Interviewer: The target is the minor tail protein from an unclassified Laroyevirus, possibly just one domain of it.

Target sequence: MSHDANPVRAAYVKQYAVEGAEVHYLHPHGKVRGVITRTTDASVWVKLELPGGQAPTFRFTQRETGEYVMSGKGKYGPTLNFTADPKYYGTL

Starting binder: MKYSISEIIKAYDEAQKRLEKIIDKNDEKLLELYEEVEDSDDLEDAINKVIKRAEDYSDEIRREFISFLILMYIVQNAFFGMSFEELKKEIQ

Predicted structure:
Amino acid sequence: MSHDANPVRAAYVKQYAVEGAEVHYLHPHGKVRGVITRTTDASVWVKLELPGGQAPTFRFTQRETGEYVMSGKGKYGPTLNFTADPKYYGTL
Amino acid sequence: MKYSISEIIKAYDEAQKRLEKIIDKNDEKLLELYEEVEDSDDLEDAINKVIKRAEDYSDEIRREFISFLILMYIVQNAFFGMSFEELKKEIQ
């Protein structure tokens, strides 16, 4: 219950979740740049540019709080930061 | 012989593409299963959801889901378990 549903924030964040959008995944060892390649109502697929040149695609699903978390990592995994969003996760 | 992280990521990408084609050719039911599996706590839980729905799908579809899930888990655990310097060395 510590992260209550927030439909206004969820709708706000979703406007940035479009194909071609640049995102950053906040890995514990640093930011990983990615590009959204596919979307559904609840999810985005992000091609994450790993060190060394490979770029696997991972699915991220929007929580009720509005945050996008990586599928398979549970409810509290690291989230996406949308580069175009001036308010989301320290975008300046 | 053991596979490199780079070979595993490539196998993951290929499995993901095959599964996406299957989902795209089938109705909302497979997309719903894909989304349910994404809410899983871990790989065992995810595989159990696929197995419990065995009567709803062909053996081939079920095997494609399980193959994708295993590879996704391996790639994600490597990604979180390695520093970026280690990833650079392993991903060539």
């Amino acid at each position: 219950m510590s992260h209550d549903a927030n439909p206004v924030r969820a709708a706000y964040v979703k406007q940035y979740a479009v194909e071609g959008a640049e995102v950053h995944y906040l890995h514990p060892h640093g930011k990983v740049r990615g590009v959204i390649t596919r979307t559904t109502d609840a999810s985005v697929w992000v091609k994450l540019e790993l060190p060394g040149g490979q770029a696997p695609t991972f699915r991220f699903t929007q929580r009720e709080t509005g945050e996008y978390v990586m599928s398979g990592k549970g409810k509290y995994g690291p989230t996406l930061n949308f580069t175009a969003d001036p308010k989301y996760y320290g975008t300046l | 012989m053991k596979y490199s992280i780079s070979e595993i990521i490539k196998a993951y990408d290929e499995a993901q593409k095959r599964l996406e084609k299957i989902i795209d050719k089938n109705d909302e039911k497979l997309l719903e299963l894909y989304e349910e599996v994404e809410d899983s706590d871990d790989l065992e839980d995810a595989i159990n959801k696929v197995i419990k729905r065995a009567e709803d799908y062909s053996d081939e579809i079920r095997r494609e889901f399980i193959s994708f899930l295993i590879l996704m888990y391996i790639v994600q655990n490597a990604f979180f378990g390695m520093s970026f310097e280690e990833l650079k060395k392993e991903i060539q």

Designer: All structures and binding effects here are predictions from computer models, not measurements.

Interviewer: What does the first step, F80P/I91L, do?

Designer: It is predicted to impair binding. In binder helix 4, Phe80 lies against target Tyr25, Pro28, Lys73 and Pro78, while Ile91 in helix 5 meets target Leu50, Gly52 and Gln54. The variant cannot be placed reliably. Proline may distort the helix, but neither mutation is tested alone.

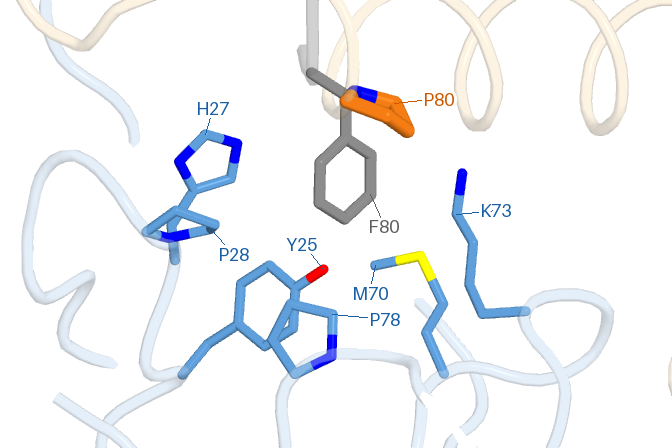
F80P near target Tyr25, Pro28 and Lys73, with the old side chain gray, the new one orange and target residues blue. Only one of the repeated predictions is pictured each time, with dashes for its possible hydrogen bonds; the text goes by what most predictions agree on, which may be fewer bonds.

Interviewer: And I9K/L87F?

Designer: That variant is a far poorer predicted binder, with no dependable placement. Ile9 in helix 1 rests on target Gln54 and Pro56, and Leu87 in helix 5 grazes target Pro51. Either added charge or added bulk could disturb these largely nonpolar contacts.

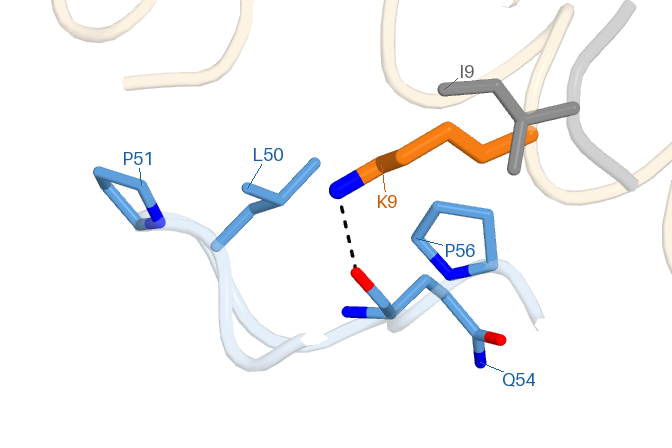
I9K beside target Gln54 and Pro56.

Interviewer: What about Y12F/Q76L?

Designer: The pair is predicted to be strongly deleterious. Tyr12 in helix 1 and Gln76 in helix 4 both touch target Phe58, and they hydrogen-bond to the backbones of target Thr57 and Ser71, respectively. Both replacements lack polar side-chain groups, a plausible cause, though the variant's position is uncertain.

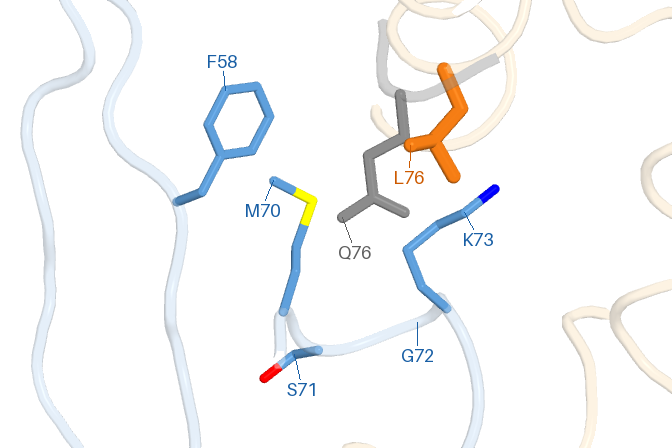
Q76L near target Phe58, Met70 and Ser71, with the variant overlaid on the earlier design's pose.

Interviewer: How does Y12R/Y34F fare?

Designer: It is predicted to impair binding, again without a trustworthy arrangement. Arg12 gives up the ring lying against target Pro56 and Phe58. In helix 2, Tyr34 touches target Trp45 and Arg59 and hydrogen-bonds to Trp45, a bond phenylalanine's side chain cannot keep.

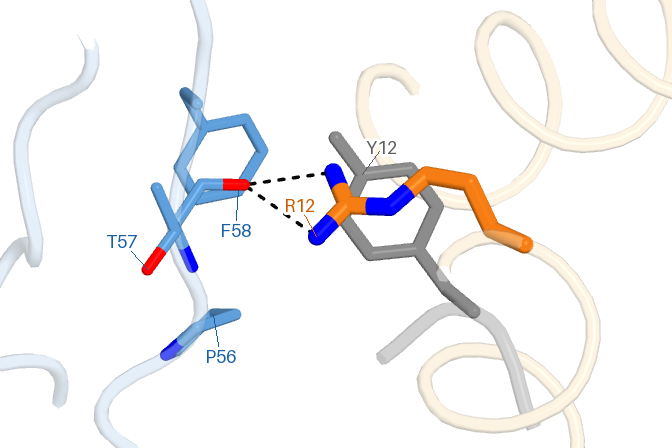
Y12R beside target Pro56, Thr57 and Phe58.

Interviewer: What happens with S40G?

Designer: This is predicted to improve binding, and it becomes the parent sequence. Ser40, in the loop after helix 2, has no stable target contact, whereas Gly40 just reaches target Gly72. Binder Glu35 gains hydrogen bonds to target Thr40 and Ser43, although Tyr12 leaves target Phe58. Glycine's flexibility may let this region settle closer.

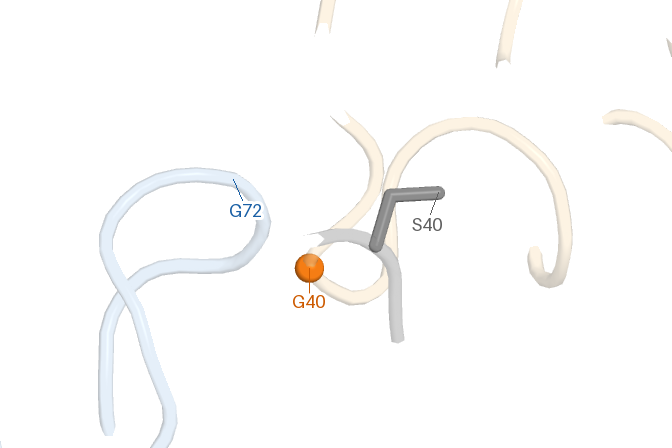
S40G beside target Gly72.

Interviewer: And D13N/D59S?

Designer: The result is a poorer predicted binder. Position 13 in helix 1 only skims target Pro56 and Thr57, adding Gln54 as asparagine, and position 59 in helix 4 stays off the interface. The cost may be indirect: binder Ser6 loses its backbone hydrogen bond to target Gln54, and Phe84 leaves target His27 and His29.

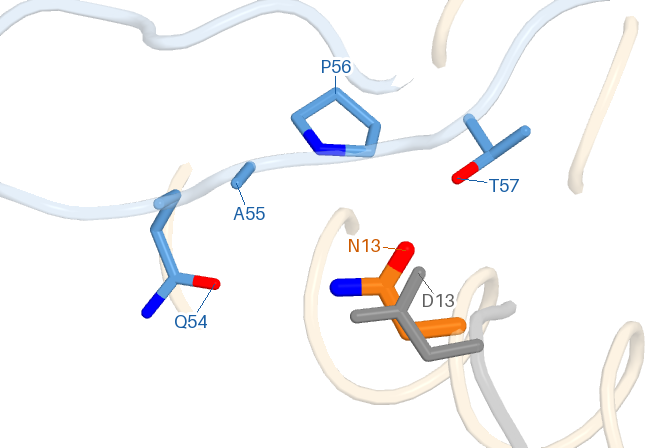
D13N near target Gln54, Pro56 and Thr57.

Interviewer: What does Y34F do by itself?

Designer: It is predicted to impair binding severely. Tyr34 touches and hydrogen-bonds to target Trp45, but Phe34 loses both interactions and meets target Arg59 instead. Neighboring Glu35 also loses its packing against target Thr40 and Trp45. The hydroxyl seems to help position helix 2 in this parent sequence.

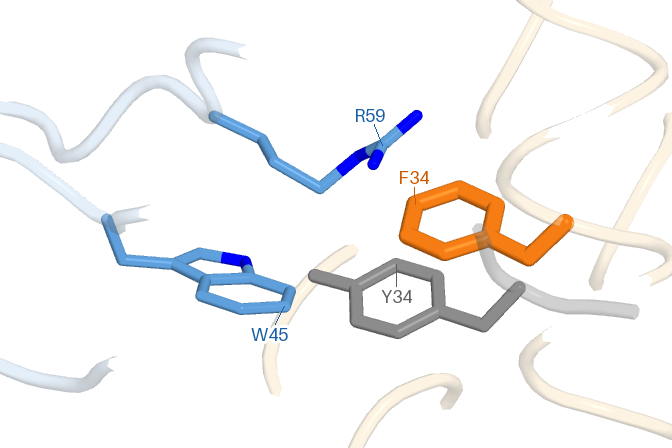
Y34F with target Trp45 and Arg59.

Interviewer: What comes of F79I/I91L?

Designer: Together they are predicted to be beneficial, and both enter the parent sequence. Phe79 in helix 4 reaches target Tyr25, His27, Val32, Leu48, Leu50, Phe58 and Met70, while Ile79 keeps just Leu50 and Phe58. Leu91 retains target Leu50 and trades Gly52 and Gln54 for Pro51, and binder Tyr12 regains target Phe58. Smaller, still nonpolar, Ile79 may fit more easily, but the credit cannot be divided.

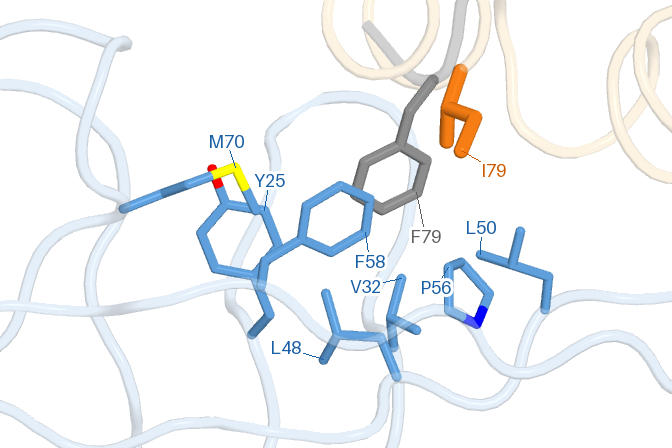
F79I among target Tyr25, Val32, Leu50 and Phe58.

Interviewer: How about D13Y/Q76W/L87E?

Designer: This is a much poorer predicted binder, and its placement is unresolved. Tryptophan may crowd the spot where Gln76 meets target Phe58, Met70 and Ser71. Glu87 puts charge where leucine touches target Pro51, and Tyr13 adds bulk at the interface's edge. Any could contribute.

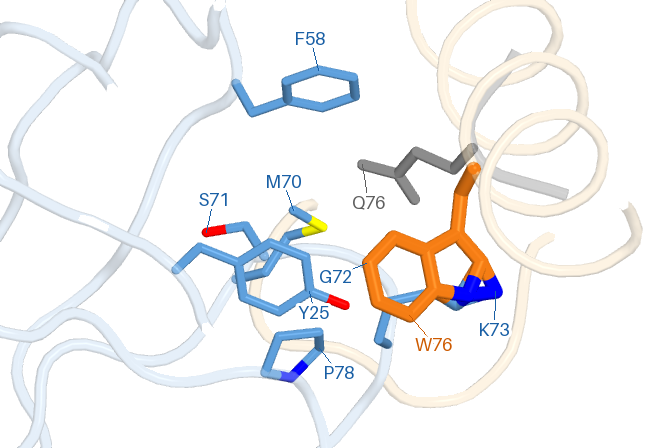
Q76W near target Phe58, Met70, Ser71 and Lys73.

Interviewer: And A46Q/Q92S?

Designer: These are predicted to improve binding and are carried forward. Neither position 46 in helix 3 nor position 92 at the binder's end holds a target contact before or after. Binder Glu38 even loses a backbone hydrogen bond to target Gly72, so the contacts do not explain the gain.

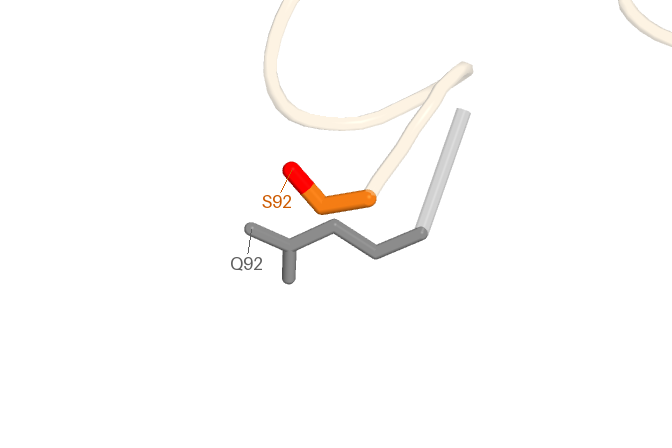
Q92S, with no target residue close enough to draw.

Interviewer: What is the effect of E35D/S67I?

Designer: The predicted effect is deleterious. Glu35 in helix 2 hydrogen-bonds to target Thr40 and Ser43 and touches Trp45 and Arg59, whereas the shorter Asp35 makes only a backbone hydrogen bond to Arg59. Binder Asp24 and Asp39 lose salt bridges to target Arg38 and Arg59, respectively. Position 67 in helix 4 remains away from the target.

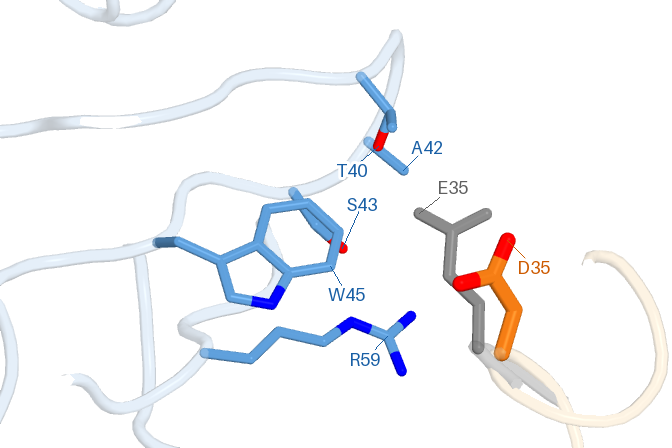
E35D near target Thr40, Ser43, Trp45 and Arg59.

Interviewer: And K10R/E35D/R53K?

Designer: That combination is predicted to impair binding. Asp35 swaps glutamate's contacts for a salt bridge to target Arg59, but binder Glu38 loses its own, so the acids may simply trade places. Tyr34 also loses its hydrogen bond to target Trp45. Arg10 in helix 1 drops lysine's faint contact with target Gln54, and position 53 in helix 3 contacts neither way.

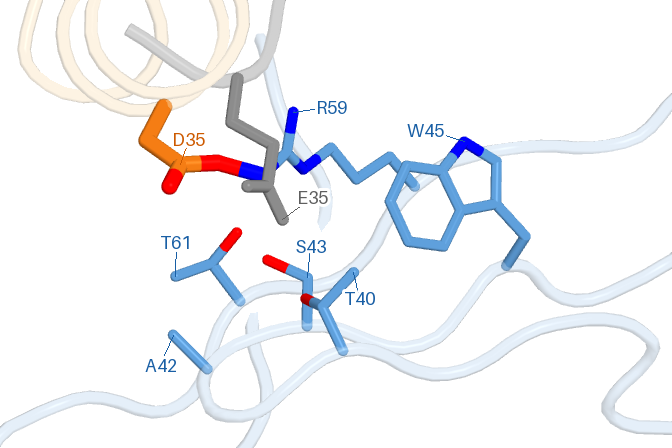
E35D with target Thr40, Ser43, Trp45 and Arg59.

Interviewer: What does D39A do?

Designer: It gives a poorer predicted binder. Asp39 in helix 2 forms a salt bridge with target Arg59, which alanine merely brushes. Nothing else changes, so the lost charge pairing is the likely reason.

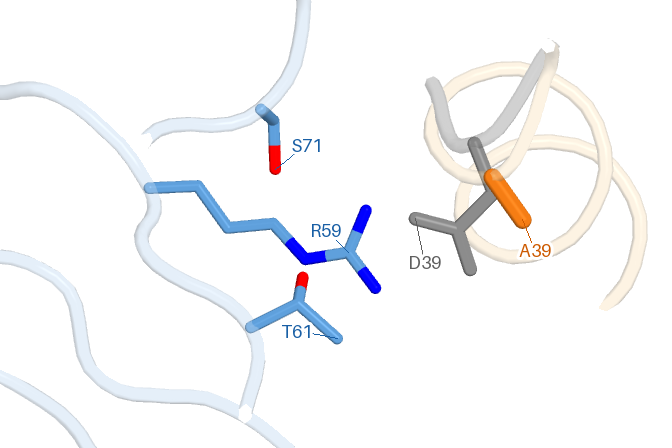
D39A near target Arg59, Thr61 and Ser71.

Interviewer: How does N26G/E35D/F80E turn out?

Designer: It is a better predicted binder and becomes the parent sequence. Glu80 exchanges phenylalanine's contacts with target Tyr25, His27, Phe58 and Met70 for a salt bridge to Lys73. Asp35 pairs with target Arg59, and loop position 26 stays clear of the target. Binder Gly40 and Asp41 gain backbone-to-backbone hydrogen bonds with target Gly72 and Gly74, and Gln46 bonds to target Ser71. These gains apparently outweigh losing the bonds to target Arg38 and Trp45. E35D also appears in two poorer variants, so it cannot simply take the credit.

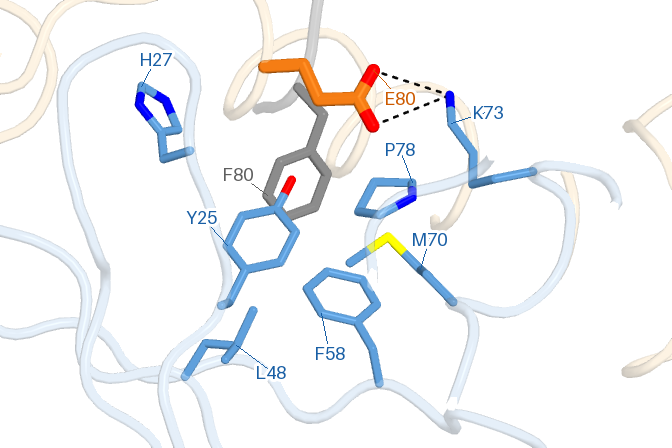
F80E near target Tyr25, His27, Met70 and Lys73.

Interviewer: What about I9V/I23V?

Designer: Shortening these helix 1 residues is predicted to be deleterious. Val9 still touches target Gln54 and Pro56, and position 23 has no target contact either way. Binder Asp35 loses its salt bridge to target Arg59, and Glu38 its hydrogen bonds to target Ser71, perhaps because the helices shift.

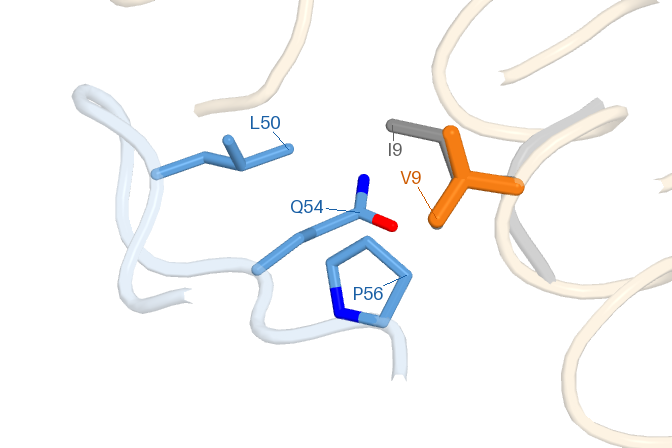
I9V near target Leu50, Gln54 and Pro56.

Interviewer: And M72K/S83D?

Designer: They are predicted to be neutral, so the parent sequence stays. Lys72 in helix 4 keeps methionine's contact with target Phe58 and now hydrogen-bonds to Ser71. Loop residue 83 loses target His29, and binder Phe84 and Leu87 leave target Pro51. Gains and losses seem to cancel.

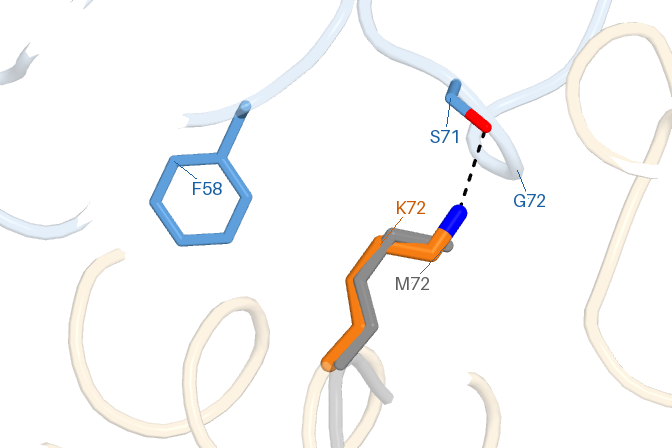
M72K beside target Phe58, Ser71 and Gly72.

Interviewer: What follows from D41Q/M82F/K88I?

Designer: They are predicted to impair binding. Two binder loops lose backbone hydrogen bonds, from position 41 to target Gly74 and from position 82 to target His27, leaving only glancing contacts. Gly40 also lets go of target Gly72, while Ile88 in helix 5 keeps lysine's contact with target Pro51. The new side chains may change how the loops sit.

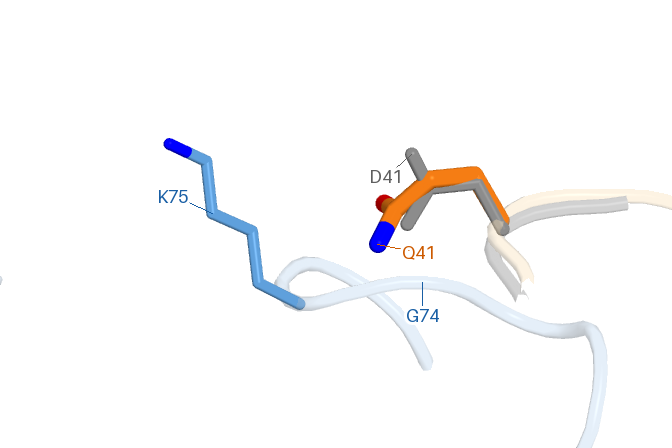
D41Q beside target Gly74 and Lys75.

Interviewer: How about D42N/D56G?

Designer: Predicted binding is essentially unchanged, and neither is kept. Loop position 42 grazes target Gly72 with either side chain, and position 56 in helix 3 makes no lasting target contact.

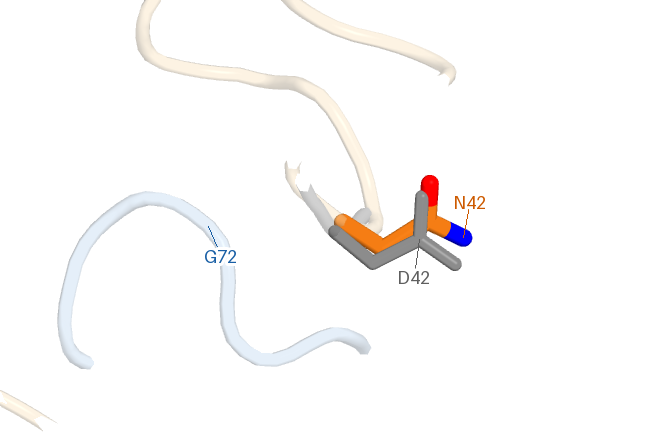
D42N beside target Gly72.

Interviewer: And E80F/L91I?

Designer: Restoring these starting residues is predicted to be strongly deleterious. Phe80 touches target Tyr25, His27 and Met70 but forfeits the Lys73 salt bridge, and the backbone bonds to target Gly72 and Gly74 disappear. Ile91 keeps target Leu50 and Gly52 and adds Pro51. That points toward position 80, without isolating it.

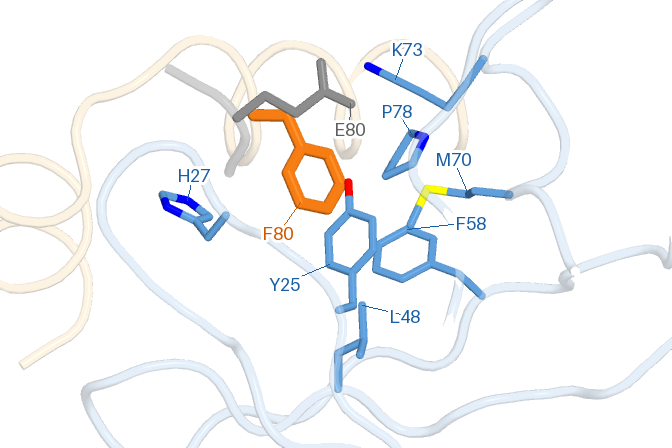
E80F near target Tyr25, His27, Met70 and Lys73.

Interviewer: Which design comes out best overall?

Designer: The one carrying N26G/E35D/S40G/A46Q/F79I/F80E/I91L/Q92S. It is a far better predicted binder than the start, with a confidently modelled interface.

Final binder: MKYSISEIIKAYDEAQKRLEKIIDKGDEKLLELYDEVEDGDDLEDQINKVIKRAEDYSDEIRREFISFLILMYIVQNAIEGMSFEELKKELS

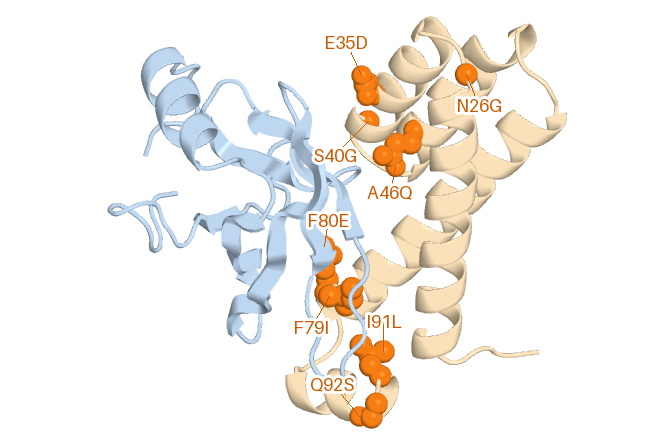
The final complex, with the target pale blue, the binder pale orange and side chains that differ from the start as orange spheres.

Interviewer: What does this target want from a binder?

Designer: The predictions favor a nonpolar center with polar anchors. Binder Ile9, Tyr12, Val75 and Ile79 cover target Pro56, Phe58 and Leu50, while Phe84, Leu87 and Leu91 gather around target Pro51 and Leu50. Tyr12 and Gln16 hydrogen-bond to the backbone of target Thr57, and Gln76 to that of Ser71.

They also favor acids facing the target's positive charges, on helix 2 for Arg59 and at position 80 for Lys73. Glycine at binder position 40 seems to help its loop approach target Gly72 and Gly74.

The single mutations to avoid are Y34F and D39A, each predicted to impair binding where tested. Combined mutations argue less directly against proline at 80, charge at 9 or 87, nonpolar replacements for Gln76, and disturbing the loops at 41 and 82. A larger nonpolar side chain is not automatically better, since the best predicted design gives up phenylalanine at both 79 and 80.